Client: What surface of the target does my nanobody cover? The target is a SUI1 domain-containing protein from a Thermoplasmata archaeon.

Target sequence: MSPDEFDEILSALDRETARIRVRAEPRRYNKPATVISGFPPGVDLAETTRALKNRLATGGSVVDGEVYLQGDHRARIREELARLGFDPETIEISDAALPKRGRRG

Starting nanobody, numbered sequentially along the chain: QVQLVESGGGLVQAGDSLRLSCAASGLTFDLPIMGWFRQAPGREREFVASITRVGFTGYGTDSVKGRFAISRDNAKNTMYLQMNSLKPEDTAVYYCAAGEYEDGEYSLDYWGQGTQVTVSS

Consultant: It covers the target's N-terminal helix around Phe6, Ile9 and Leu13, the stretch from Pro40 to Thr48, and a helix and loop spanning Glu79 to Phe86. The nanobody meets them with its CDRs and part of its framework. All structures and outcomes here are computed, and none has been measured experimentally.

Client: For the first step, is R53E/Y101H/G104Y/L108V likely to hurt the interaction?

Consultant: Yes, it is predicted to hurt badly. The binder's Arg53 originally forms a salt bridge with target Glu47, its Tyr101 lies against target Glu79, Ala82 and Arg83, and its Leu108 covers target Met1 and Ile9. The variant cannot be placed reliably, so no single substitution can be blamed. The starting design remains the template, the best so far.

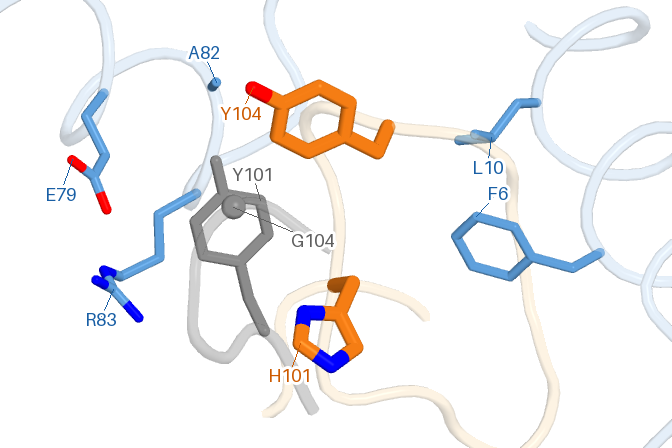
Y101H and G104Y overlaid on the earlier pose near target Glu79, Ala82 and Arg83, with old side chains gray, new ones orange and target residues blue. Here and below, any dashes link polar atoms that lie close in one sampled model; the description keeps to bonds found in a majority of the models.

Client: In which direction does S50W push binding?

Consultant: Sharply downward, by prediction. The binder's small Ser50 sits against target Ile9, and with tryptophan no dependable arrangement emerges. The large ring probably lacks room beside that helix.

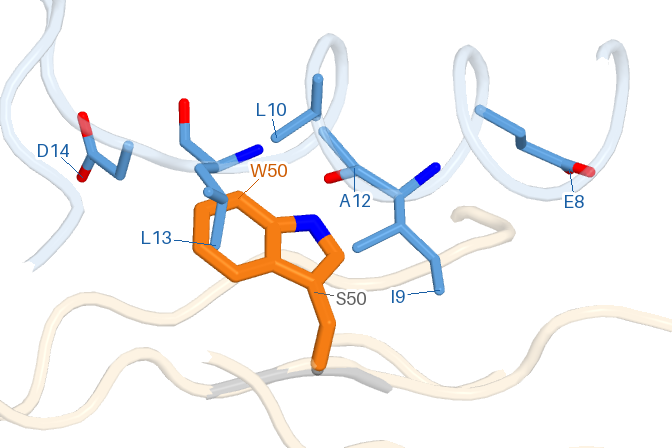
S50W overlaid on the earlier pose near target Ile9, Ala12 and Leu13.

Client: How would P32T/F56H/G58N/Y106T change engagement with the target?

Consultant: It is expected to weaken engagement greatly, leaving the pose uncertain. Two aromatic binder residues are replaced together: Phe56, which lies against target Pro40, Val43 and Phe86, and Tyr106, which covers target Phe6 and Leu10. Polar replacements may suit those greasy surfaces poorly, but the effects cannot be separated.

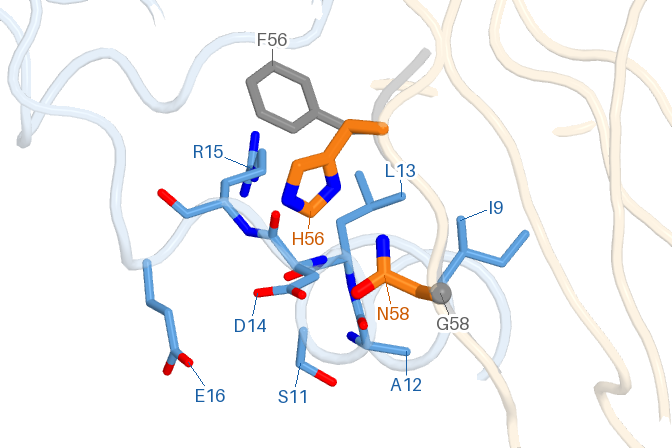
F56H and G58N overlaid on the earlier pose near target Ala12, Leu13 and Arg15.

Client: Would you expect T52S/Y101E to loosen the hold?

Consultant: Yes, the modelled hold loosens, and the placement becomes unreliable. The binder's Thr52 loses a methyl group beside target Leu13 and Gly85, while its Tyr101 trades a ring for an acid near target Glu79. Lost packing or charge repulsion could be responsible.

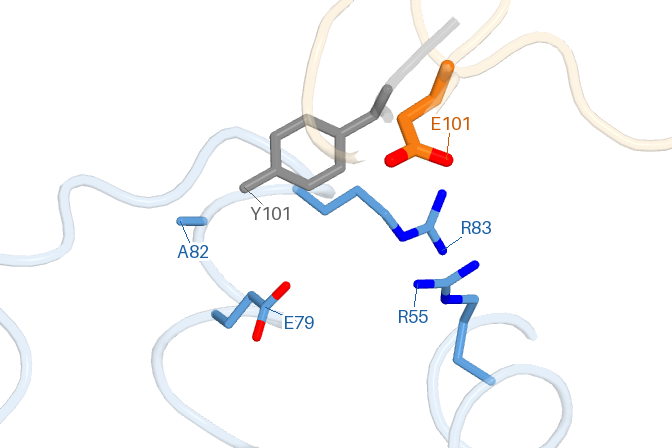
Y101E beside target Glu79, Ala82 and Arg83.

Client: Could you tell me whether R53L is likely to hurt?

Consultant: No, it should actually help, according to the prediction. The binder's Arg53 pairs with target Glu47 but also sits near the like-charged target Arg50. Leucine only brushes these residues, and binder Asp30 now forms a salt bridge with target Arg50, despite approaching target Glu47. I infer that an uncharged side chain suits this patch of mixed charge better. This becomes the template.

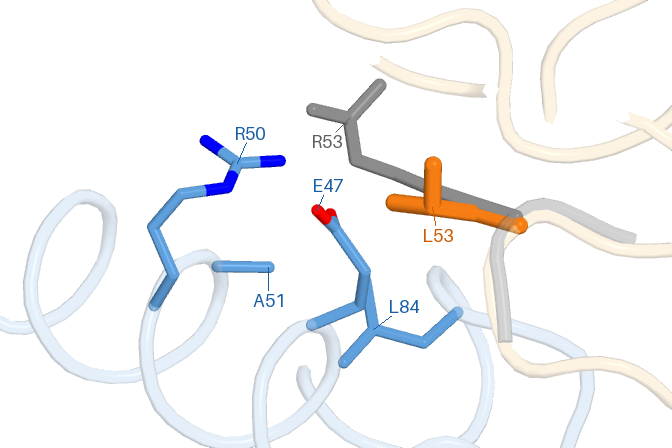
R53L beside target Glu47, Arg50 and Leu84.

Client: Which way does S50M/T52N/G58S/Y101D move binding?

Consultant: Downward in the model. The pose shifts, and the binder's Asn52 gains a hydrogen bond to the backbone of target Leu84. However, binder Met50 meets target Leu13, giving up serine's hydrogen bond and packing with target Ile9, and binder Asp101 loses tyrosine's contact with target Arg83. Those losses may outweigh the gain.

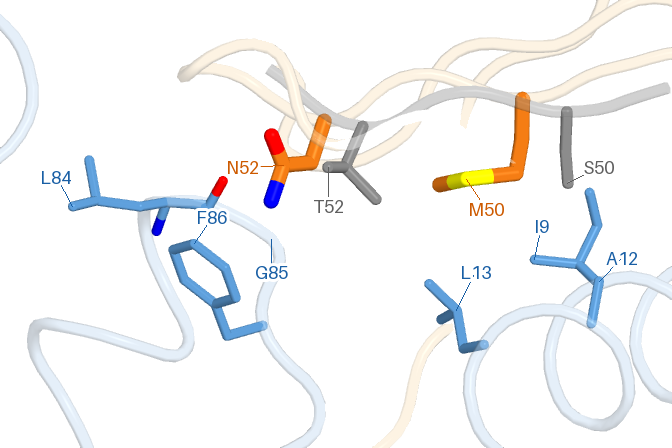
T52N and S50M near target Ile9, Leu13, Leu84 and Gly85.

Client: What would S50R/Y106D do to engagement?

Consultant: It is predicted to weaken it severely, with no trustworthy pose. In the template, the binder's Ser50 and Tyr106 hydrogen-bond to the backbone of target Ile9 and Phe6, respectively. Both substitutions put a charge against hydrophobic side chains, which is probably costly.

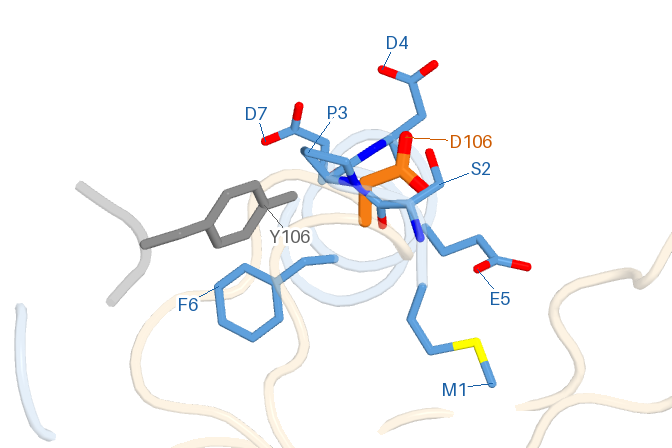
Y106D overlaid on the earlier pose near target Glu5, Phe6 and Asp7.

Client: Would T52N/Y106F loosen the binder's grip?

Consultant: No, the computed grip tightens. Where binder Thr52 rested against target Leu13 and Gly85, asparagine hydrogen-bonds to the backbone of target Leu84 and Gly85. Binder Phe106 gives up tyrosine's hydrogen bond and its contact with target Leu10, settling among target Phe6, Ala82 and Gly85. Binder Leu53 also gains a backbone hydrogen bond with target Leu84, although the salt bridge from binder Asp30 disappears. A closer fit around this end of the target helix plausibly explains the gain. Both substitutions join the template, sharing the credit.

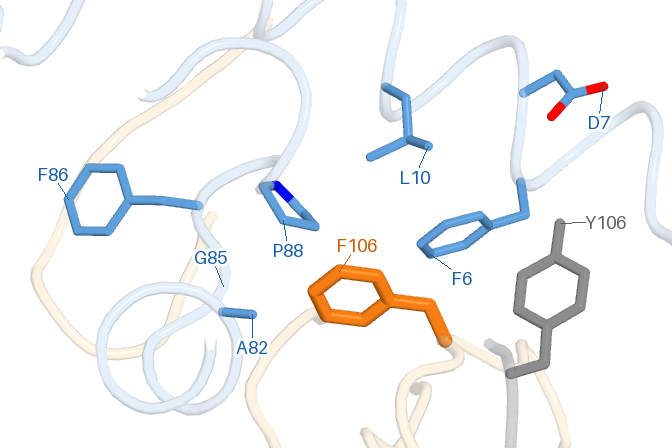
Y106F beside target Phe6, Ala82 and Gly85.

Client: Is F56A/T57S/S107T/D109A likely to harm the interaction?

Consultant: No, it is predicted to help. The binder's Phe56 contacts target Leu13, Pro40, Val43 and Phe86, among others, which alanine merely grazes. Binder positions 57 and 107 make slight contact before and after, and 109 makes no lasting contact. Binder Tyr101 gains a hydrogen bond to target Glu79, while binder Asn52 loses the one to target Leu84. These contacts do not readily explain the improvement. The whole set enters the template.

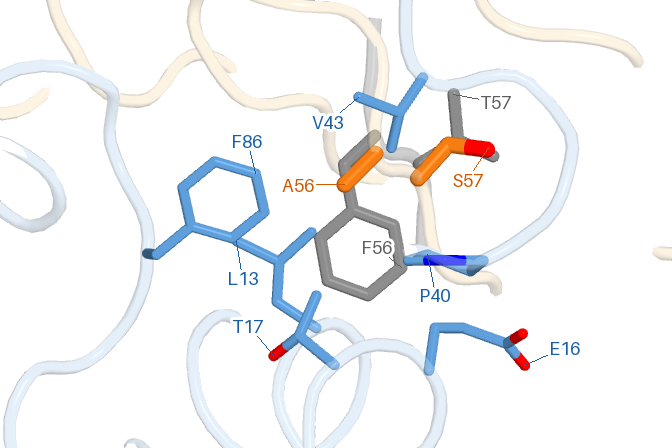
F56A and T57S near target Leu13, Glu16, Pro40, Val43 and Phe86.

Client: In which direction does I51L/V54T/S57H/Y101F push binding?

Consultant: Steeply downward, the model suggests. Binder Thr54 keeps valine's backbone hydrogen bond with target Asp44, but loses contact with target Val43 and brings a hydroxyl beside target Leu84 and Phe86. Binder Phe101 keeps tyrosine's packing but cannot hydrogen-bond to target Glu79. Either could matter, whereas binder positions 51 and 57 stay peripheral.

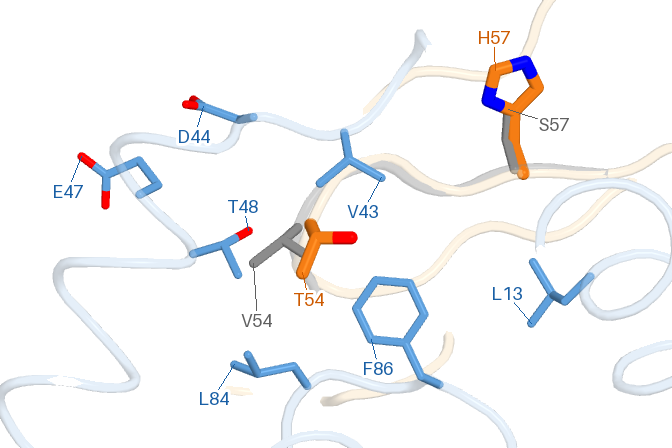
V54T and S57H near target Leu13, Val43, Leu84 and Phe86.

Client: How would S50W/I51V/G55E/Y101D alter engagement?

Consultant: Predicted engagement is much weaker, and the binder has no reliable placement. Tryptophan at binder position 50, beside target Ile9, was already damaging alone in the starting design. The new acids, near target Val43 and Glu79, may add to the cost.

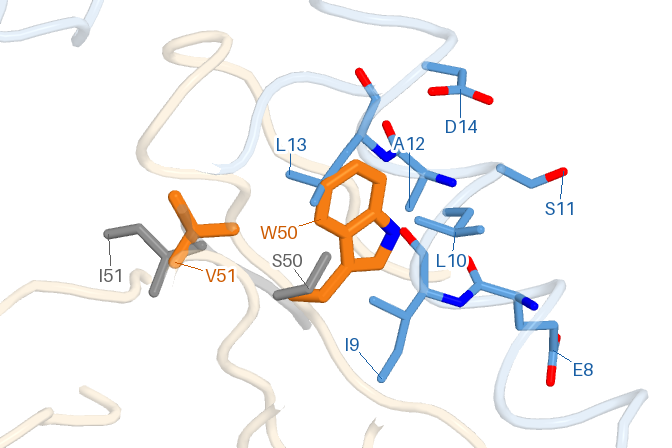
S50W and I51V overlaid on the earlier pose near target Ile9, Ala12 and Leu13.

Client: Would you expect A56T to loosen the hold?

Consultant: Yes, considerably, in the prediction. Like alanine, the binder's threonine only skims target Leu13, Pro40, Val43 and Phe86. Elsewhere, binder Asn52 loses its packing with target Leu84, and binder Tyr101 its hydrogen bond to target Glu79. Size alone is no explanation, since phenylalanine fitted here earlier. Branching close to the backbone may disturb the loop.

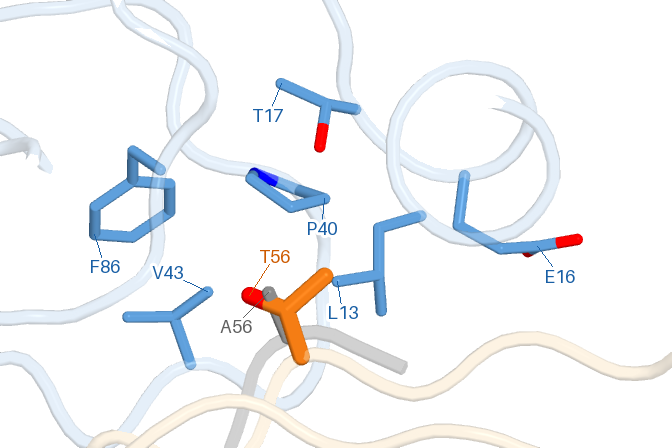
A56T near target Leu13, Pro40, Val43 and Phe86.

Client: Could you say whether G55D is likely to hurt?

Consultant: Yes, it likely hurts a great deal, and the modelled pose becomes uncertain. The binder's Gly55 passes lightly by target Gly42 and Val43. Glycine may permit a backbone turn or close approach that a side chain hinders, and nearby target Asp44 could also repel an acid.

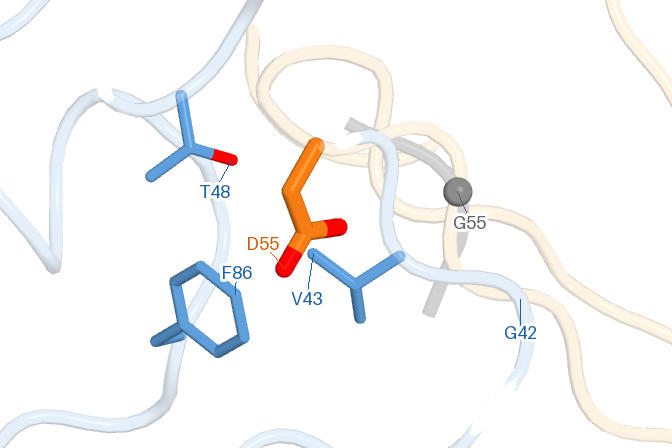
G55D overlaid on the earlier pose near target Gly42 and Val43.

Client: Where does G58A take binding?

Consultant: Nowhere much; predicted binding stays put. The added methyl turns a glancing contact with target Ala12 and Leu13 into real packing, but binder Tyr59 loses its backbone hydrogen bond to target Arg15. The two may cancel, and the template keeps glycine.

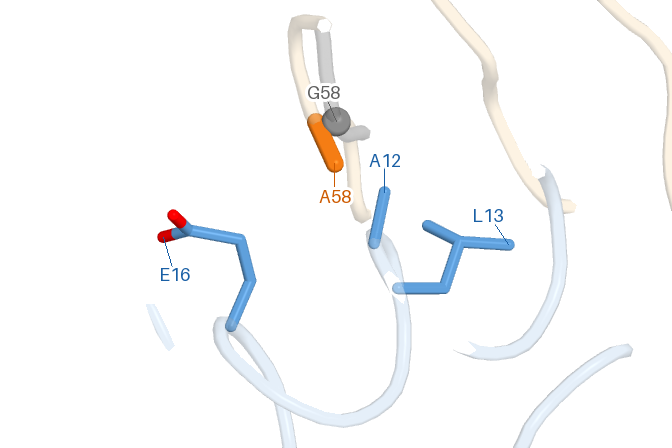
G58A beside target Ala12, Leu13 and Glu16.

Client: How would G55A/A56I change engagement?

Consultant: It weakens the modelled engagement. Binder Ile56 sits more fully against target Pro40, Val43 and Phe86 than alanine does, yet binder Asn52 again loses its packing with target Leu84. Binder Ala55 makes only light contact. Removing the glycine or adding a branched neighbor could each strain the loop.

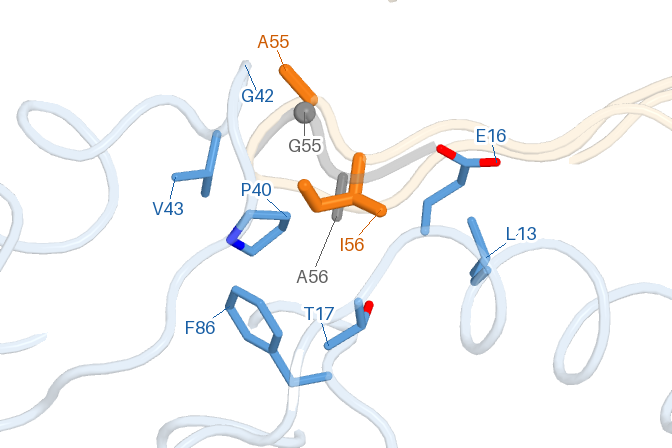
A56I and G55A near target Pro40, Gly42, Val43 and Phe86.

Client: Would Y59W loosen the hold?

Consultant: No, the expected hold is about the same. Binder residue 59 hydrogen-bonds to target Arg15 through its backbone with either ring, which probably explains the tolerance. The template keeps tyrosine.

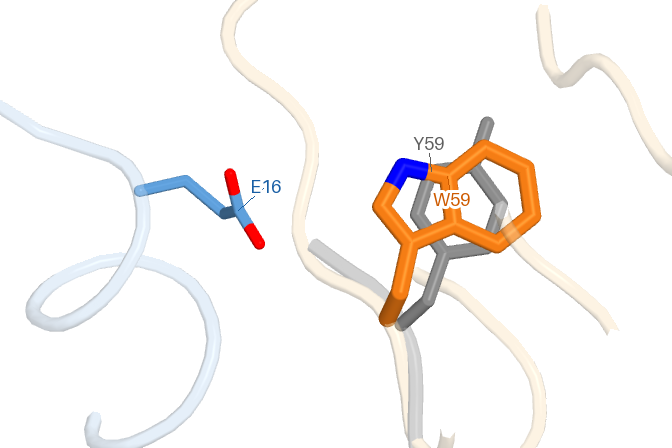
Y59W near target Glu16.

Client: Is S50N/S57Q/Y101M/F106V likely to hurt the interaction?

Consultant: Yes, the prediction is that it hurts. Binder Asn50 adds a hydrogen bond to the backbone of target Ile9, and binder Gln57 stays marginal. But binder Met101 loses target Glu79, and binder Val106 reaches only target Phe6, giving up Ala82, Gly85 and Phe86. The missing rings seem the likeliest cause.

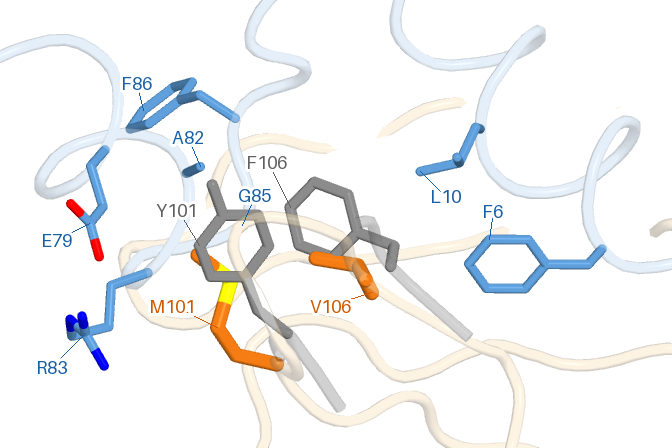
F106V and Y101M near target Phe6, Glu79, Ala82 and Phe86.

Client: In which direction does N52D/L53Y/V54I/Y101V push binding?

Consultant: Far downward, by prediction, with no credible pose. In the template, binder residues 52 to 54 hydrogen-bond to the backbone of target Gly85, Leu84 and Asp44, respectively. Aspartate lacks asparagine's donor group, larger neighbors may crowd the loop, and valine lacks tyrosine's hydroxyl for target Glu79. Their separate costs are unknown.

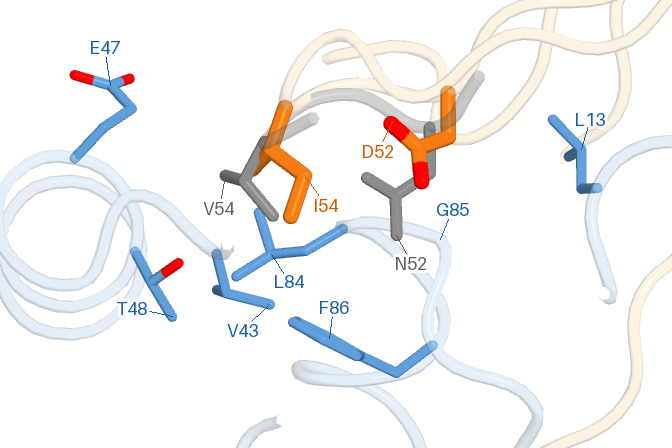
V54I and N52D near target Val43, Leu84, Gly85 and Phe86.

Client: Which design comes out best overall?

Consultant: The template carrying T52N/R53L/F56A/T57S/Y106F/S107T/D109A. It is predicted to bind far better than the starting design, and its interface is modelled with confidence.

Final sequence: QVQLVESGGGLVQAGDSLRLSCAASGLTFDLPIMGWFRQAPGREREFVASINLVGASGYGTDSVKGRFAISRDNAKNTMYLQMNSLKPEDTAVYYCAAGEYEDGEFTLAYWGQGTQVTVSS

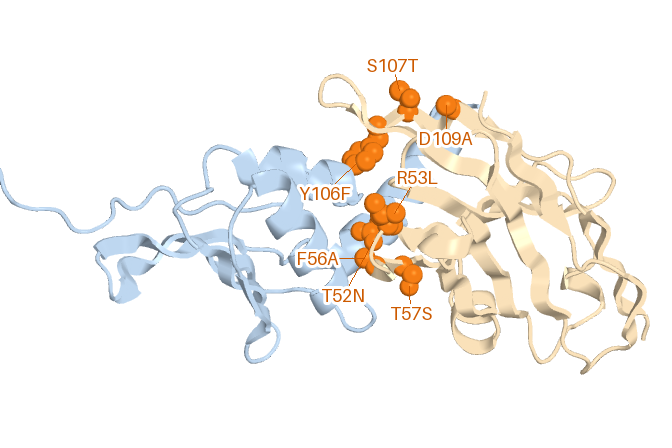
The final complex, with the target pale blue, the binder pale orange and side chains that differ from the start as orange spheres.

Client: So what does this target want from a binder?

Consultant: The predictions favor hydrophobic cover for the target's N-terminus and first helix, supplied by binder Phe37, Phe47, Leu108 and Trp111, with a small Ser50 against target Ile9. Binder Arg45 and Lys65 add salt bridges to target Glu5 and Glu16.

In CDR2, they favor Asn52 donating a hydrogen bond to the backbone of target Gly85, an uncharged Leu53 against target Leu84, and a nonpolar Val54 among target Val43, Thr48, Leu84 and Phe86, followed by Gly55 and Ala56. In CDR3, they favor aromatic rings: Tyr101 along target Glu79, Ala82 and Arg83, and Phe106 between target Phe6 and Phe86. Of these CDR preferences, the evidence for positions 52, 54, 101 and 106 comes only from combined substitutions.

The predictions argue against bulk at binder position 50, an acid at 55, threonine at 56 and, less directly, losing either CDR3 ring. Alanine at 58 and tryptophan at 59 appear tolerated but bring no predicted gain.